# Tuning a nanobody against a MoaD/ThiS family protein

The target, a MoaD/ThiS family protein from a Planctomycetaceae bacterium: MLVVNLGSMSHITVEFFGIPRERAGTSCVQIEATTLGQVVEQLAGQFPEFANHCFDDNEISTHCLVAVNAIHFTRDLNWKLAPGDTVQFLSADVGG

The starting nanobody: QVQLVESGGRLVQTGGSLRLSCAASGDIFSILSMGWFRQAPGKEREFVAAIKVSDGTTYYADSVAGRFTISRDNAKNTVALQMNSLKPEDTAIYYCAALARGLDGDMSLYWGQGTQVTVSS

Backbone model:
Amino acid sequence: MLVVNLGSMSHITVEFFGIPRERAGTSCVQIEATTLGQVVEQLAGQFPEFANHCFDDNEISTHCLVAVNAIHFTRDLNWKLAPGDTVQFLSADVGG
Amino acid sequence: QVQLVESGGRLVQTGGSLRLSCAASGDIFSILSMGWFRQAPGKEREFVAAIKVSDGTTYYADSVAGRFTISRDNAKNTVALQMNSLKPEDTAIYYCAALARGLDGDMSLYWGQGTQVTVSS
């Protein structure tokens, strides 16, 4: 019996802005993920300078804000993602 | 460029109500969502509420759900935060925020200067 894991087909666009973008060295990346936690784990492996700024002990650091689809500002790593979702990493710095 | 101007912050008693307002100007057609964050003394800035420009979808932090209501006047490009059943822990500087996407596809999060809300016991 062939078991198809639909979660493996969840294409998530991660977008980086401000300091997160500077540290990642790119404006966006495609990730296969079904939760925000899976995105965090993969980004930590791929972008060490970004992770050093935006993650703290596998959690989103106070230096970053995360939005899903430009509205859901969340820090919940269990947040479920659907195919075509976007995840925005933004600076939490208030300097303007 | 987007400019945000908050108003309405003041001293209120526990259990009271207050309405904050935020007016957006500049490149207003680039705005995807607007919202409110707050920062209490010695604490990190935290999310309060947001509203999506395109369809009016709202989202609230758990700590304010059921007490606060965000709304938007599309014609005036203003958002309001109606705050009911206020508690001393709601004391903070409240910042209006706008998430905008420019013509180059880049996103920016714009901030107002903040308005002080103080809830006395």

The site centred on the target's strand residues I71, H72 and F73, the adjoining loop residues N69 and A70, and the greasy side chains F17, L65 and L90. The target also offered charges at E15 and, on a helix, R21. The nanobody met this surface with all three CDR loops and part of its framework. Numbering is sequential along each chain, with no antibody scheme.

Every structure and binding outcome here was computed, not measured. A script chose the mutations, applying them each time to the running best, initially the starting nanobody.

## 1. K52→R + Y59→S + L103→P

Modelling of K52→R + Y59→S + L103→P placed it above the starting nanobody. In CDR2, K52 had only grazed the target's N69 and I71, whereas the longer arginine hydrogen-bonded to the N69 backbone and packed against I71. Y59 had rested on the target's H72 and W79; serine gave up W79 but packed against I71 and H72, hydrogen-bonding to the latter.

Position 103 in CDR3 made no lasting contact either way, and the binder's L99 lost the target's L90. The new hydrogen bonds may have helped, but no single mutation could take the credit. All three were carried forward.

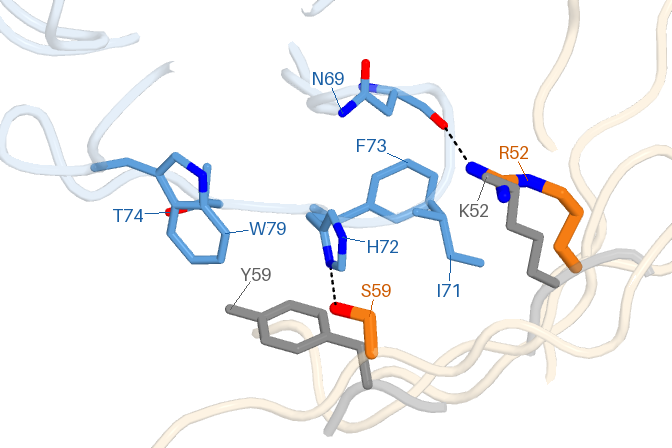
K52→R and Y59→S near the target's N69, I71, H72 and W79, with old side chains in gray, new ones in orange and target residues in blue. Dashes in these pictures mark polar contacts in a single prediction; a bond that most other predictions lack is treated as absent in the text.

## 2. S33→R

S33→R was evaluated for its effect on binding, and the prediction was strongly unfavorable. The small CDR1 serine had sat at the edge of the target's A70 and I71. With arginine, the model found no reliable way to seat the binder, so there were no new contacts to read. A long, charged side chain probably lacked room there. Serine stayed.

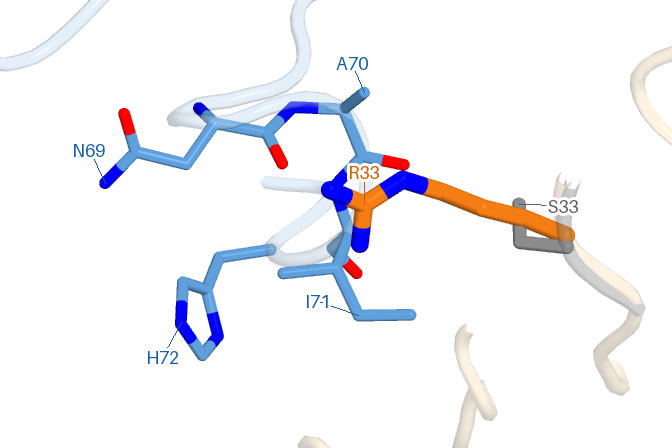
S33→R laid onto the earlier design's pose, beside the target's N69, A70, I71 and H72.

## 3. I51→F

Under I51→F, the predicted interface became neither stronger nor weaker. Isoleucine and phenylalanine alike only skimmed the target's I71 from CDR2, so the ring added bulk without useful packing. The binder's W111 lost a hydrogen bond to the backbone of the target's D93, at no apparent cost. The mutation was not kept.

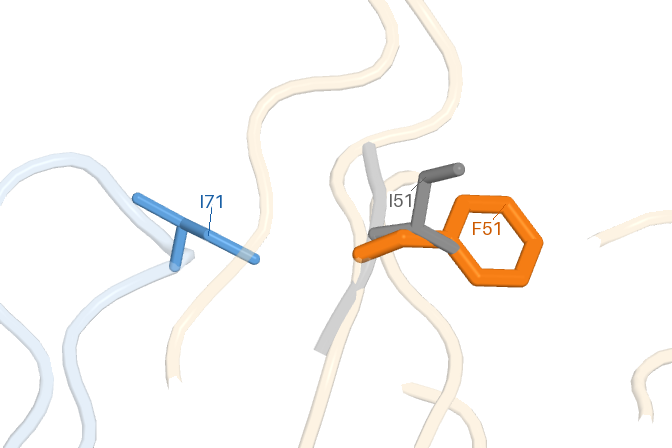
I51→F beside the target's I71.

## 4. M107→L

M107→L on the binder left predicted binding flat against the running best. Both side chains packed from CDR3 against the target's F17 and Q88, suggesting that one medium-sized hydrophobic residue could stand in for another. The hydrogen bond from the binder's W111 to the target's D93 again disappeared. Methionine remained.

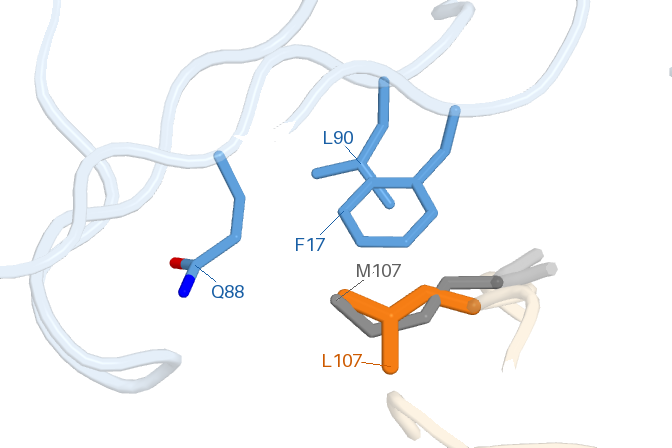
M107→L with the target's F17, Q88 and L90.

## 5. L109→H

With L109→H, the modelled complex seemed just as tightly bound. Histidine lay against the target's L65 and F73, as leucine had. This CDR3 position evidently tolerated a compact, more polar ring but gained nothing from it, and leucine was retained.

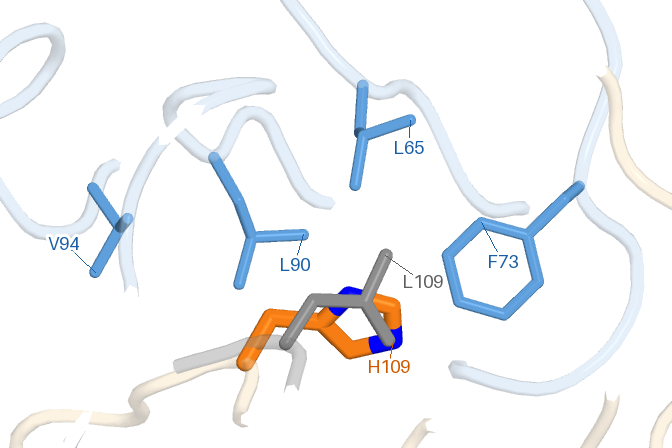
L109→H near the target's L65, F73, L90 and V94.

## 6. L99→M

L99→M within CDR3 had a neutral influence on predicted binding. Leucine had packed against the target's A70, and the flexible methionine reached F73 and L90 as well. Both suited this nonpolar patch, but the wider reach brought no advantage, so leucine stayed.

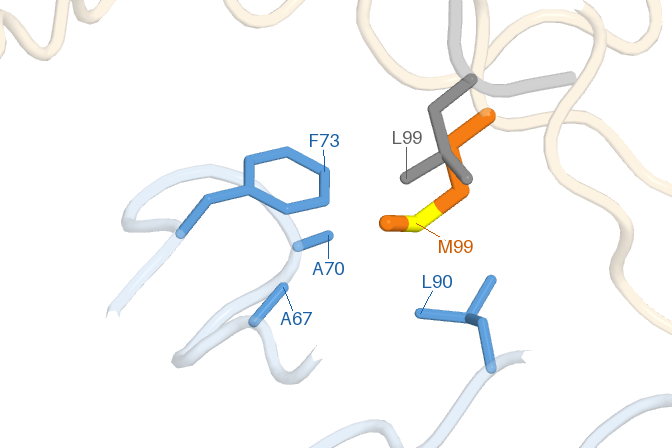
L99→M among the target's A67, A70, F73 and L90.

## 7. L32→V

Modelling of L32→V placed it above the running best. Neither leucine nor valine held a lasting contact with the target, so the contacts did not explain the gain. The shorter, branched side chain may have helped shape CDR1, though that is a guess. V32 joined the running best.

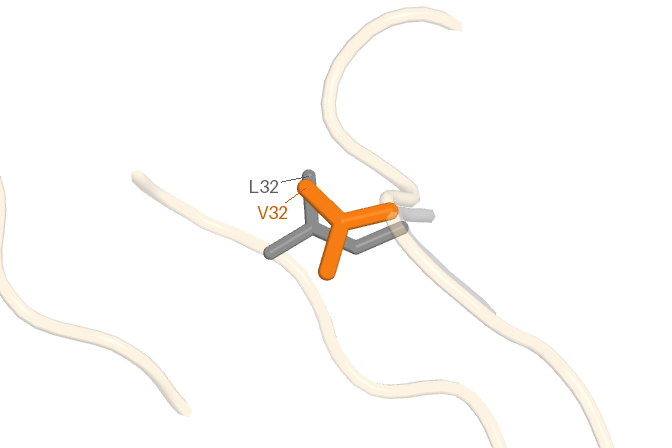
L32→V, with no target residue close enough to be drawn.

## 8. T57→L

When T57→L was evaluated, the computed call was favorable. Threonine in CDR2 had brushed the target's I71, and leucine brushed H72 too, while the binder's F37 came away from the target's L65. A greasier side chain might suit the rim beside I71, but such light contacts were thin evidence. L57 was carried forward.

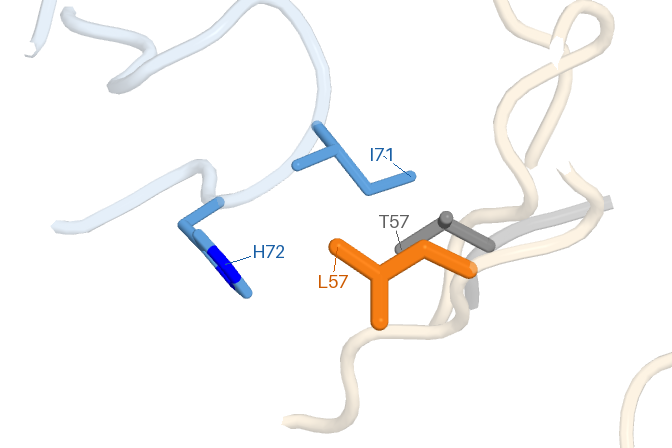
T57→L next to the target's I71 and H72.

## 9. T58→I

Under T58→I, the interface was predicted to be about as strong as before. Threonine had lightly touched the target's I71 and H72 from CDR2; isoleucine grazed only I71.

More changed elsewhere. The binder's F47 picked up the target's H72, its A50 moved from F73 to I71, and its D106 hydrogen-bonded to the G18 backbone. Meanwhile, its R101 lost a salt bridge to the target's E15, and its W111 left V94. These shifts may have cancelled out. Threonine stayed.

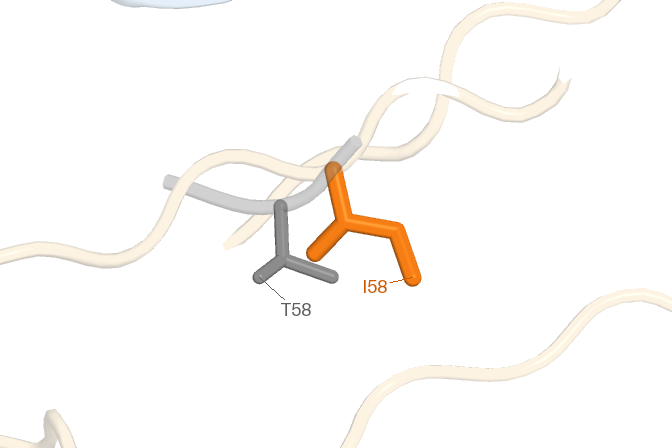
T58→I, with no target residue near enough to appear.

## 10. S59→Y + R101→L + D106→G

S59→Y + R101→L + D106→G sent predicted binding far below the running best. Tyrosine traded serine's hydrogen bond to the target's H72, and its packing on I71, for contact with W79. In CDR3, R101 had formed a salt bridge with the target's E15, and D106 another with R21. Leucine made no lasting contact, and glycine merely skirted the target's F17 and R21.

The binder's F37 regained the target's L65, but losing both charge pairs probably weighed more, although this design could not separate the mutations. None was kept.

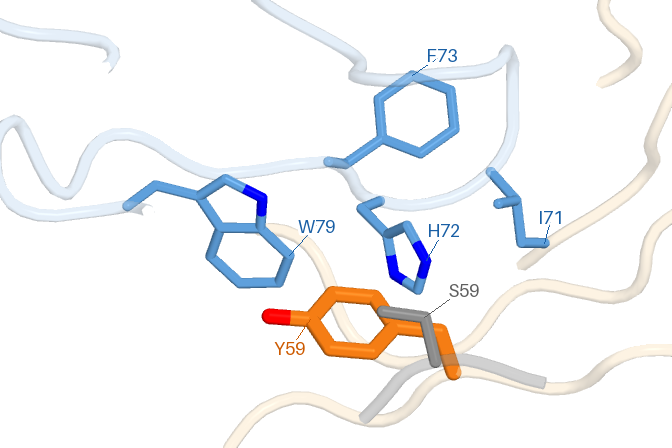
S59→Y with the target's I71, H72, F73 and W79.

## 11. T58→I + M107→L + S108→K

With T58→I + M107→L + S108→K, the modelled complex seemed as tightly bound as the running best. I58 grazed the target's I71 but no longer H72, and L107 covered F17 as methionine had. In CDR3, K108 just reached the target's L90, where serine had made no lasting contact.

The wider shifts matched design 9, including the broken bridge between the binder's R101 and the target's E15, which again looked dispensable when other contacts formed. The running best stood.

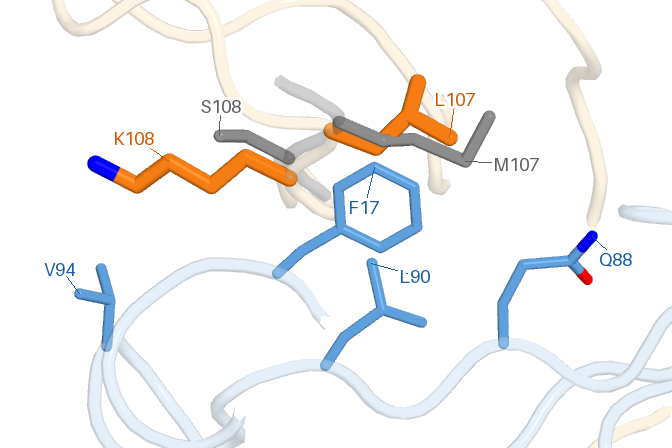
M107→L and S108→K near the target's F17, Q88, L90 and V94.

## 12. S108→K

S108→K alone had a neutral influence on predicted binding. Neither side chain engaged the target steadily, so the added positive charge had no partner there. The position was probably exposed to solvent, and serine was retained.

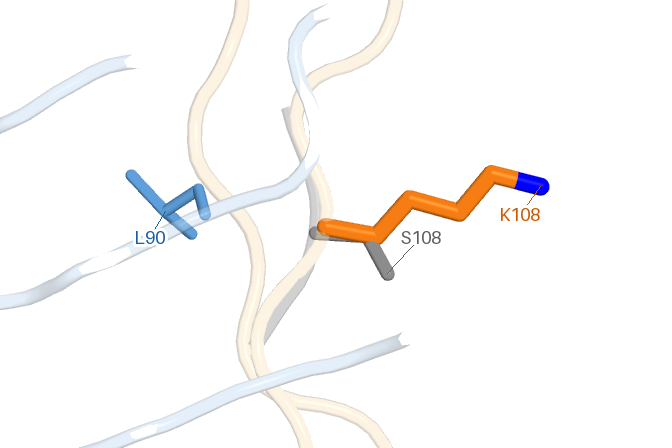
S108→K and the target's L90.

## 13. M107→E

Modelling of M107→E placed it below the running best. Methionine had packed against the target's F17, while glutamate held no lasting contact, and the neighbouring D106 lost its salt bridge to the target's R21. The binder's F37 and A50 picked up the target's L65 and I71, respectively. Since leucine had been tolerated, the likely problem was a charge where the aromatic ring wanted a greasy partner. Methionine stayed.

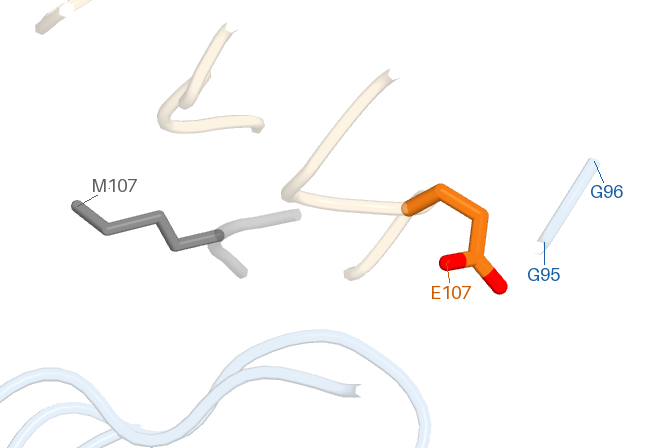
M107→E near the target's G95 and G96, with the old binder laid onto the new pose.

## 14. L99→Q

L99→Q was evaluated, and the prediction was unfavorable. In this running best, leucine packed against the target's A70 and L90; glutamine left both and met F73. The binder's R101 also lost the target's E15, while its F37 gained L65. Methionine, similar in size to glutamine, had cost nothing, which pointed to the polar amide as a poor match for this patch. Leucine remained.

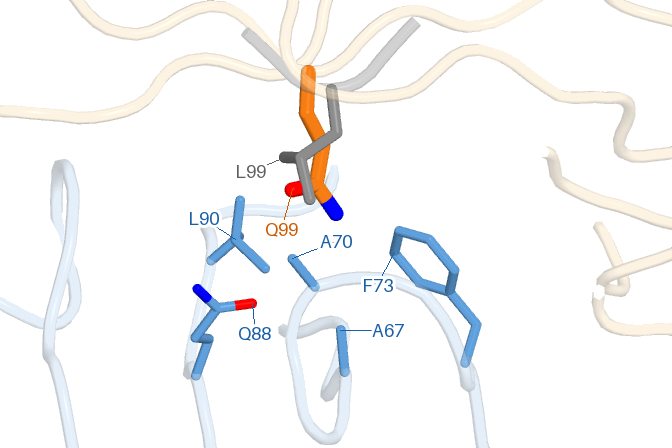
L99→Q among the target's A67, A70, F73, Q88 and L90.

## 15. S59→Y

Under S59→Y, the predicted interface was neither stronger nor weaker. Tyrosine gave up the hydrogen bond to the target's H72 but packed against I71, H72 and W79. The binder's F37 and L57 also settled against the target's L65 and I71, respectively, so packing seemed to replace the polar contact.

This suggested that design 10 had suffered from its CDR3 mutations, and that serine was not the main source of the gain in design 1. Serine stayed.

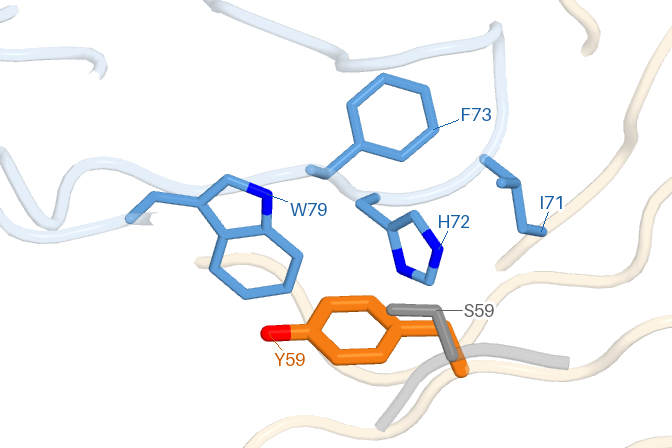
S59→Y beside the target's I71, H72, F73 and W79.

## 16. L109→Y

L109→Y on the binder took predicted binding far below the running best. Leucine was only brushing the target's L65 in this background, whereas tyrosine packed against L65, F73 and L90. The binder's F37 gained the target's L65, and its W111 lost V94. The added contacts did not explain the drop. Because the smaller histidine had been tolerated earlier, tyrosine may have crowded the site. It was dropped.

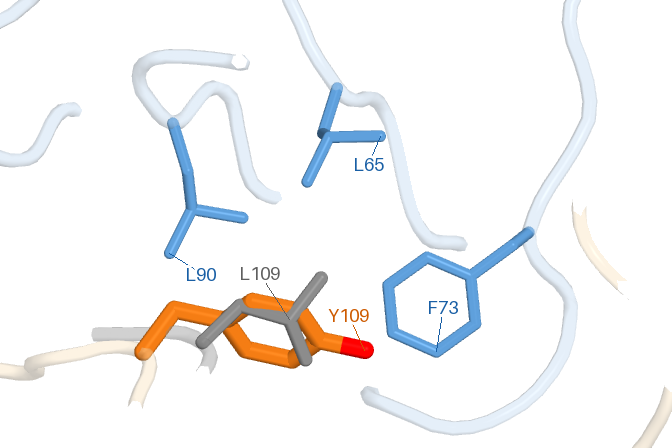
L109→Y against the target's L65, F73 and L90.

## 17. A50→Y

With A50→Y, the modelled complex seemed much more loosely bound. The CDR2 alanine had packed against the target's F73, and tyrosine touched I71 as well. The binder's D106 gained a hydrogen bond to the target's G18 backbone, but its L99 lost L90. A large ring in a space suited to a methyl group may have wedged the surfaces out of their fit. Alanine stayed.

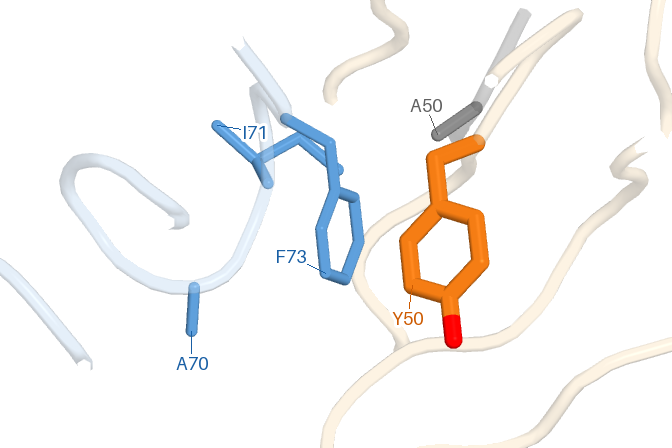
A50→Y near the target's A70, I71 and F73.

## What this target wants from a binder

The overall best was design 8, carrying L32→V + K52→R + T57→L + Y59→S + L103→P. It was predicted to bind far better than the starting nanobody, with a confidently modelled interface.

Its sequence: QVQLVESGGRLVQTGGSLRLSCAASGDIFSIVSMGWFRQAPGKEREFVAAIRVSDGLTSYADSVAGRFTISRDNAKNTVALQMNSLKPEDTAIYYCAALARGPDGDMSLYWGQGTQVTVSS

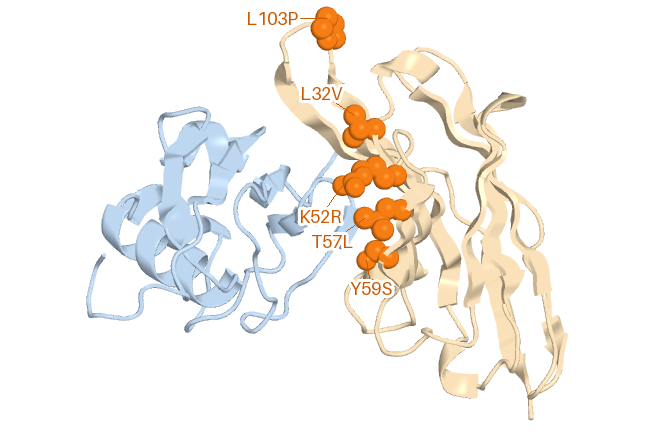
The final complex, with the target in pale blue, the binder in pale orange and side chains that differ from the start as orange spheres.

The predictions favored a close fit along the target's N69 to F73 stretch. The binder's small S33 hydrogen-bonded to the A70 backbone, and its A50, F37 and F47 packed against F73. Its R52, never tested alone, reached the N69 backbone and I71, while serine or tyrosine served at 59, against H72. Valine at 32 and leucine at 57 were favored for reasons the contacts left unclear.

In CDR3, the predictions favored leucine or methionine at both 99 and 107, facing the target's A70 and L90 and its F17, respectively. They also favored keeping the binder's R101 and D106 opposite the target's E15 and R21, although the E15 bridge could be lost without a net penalty. The framework's E44 and W111 completed the interface at the target's T62 and V94.

The changes to avoid, by these predictions, were arginine at 33, tyrosine at 50 or 109, polar or charged replacements at 99 and 107, and removing both CDR3 salt bridges together. Touching more of the target did not by itself improve predicted binding.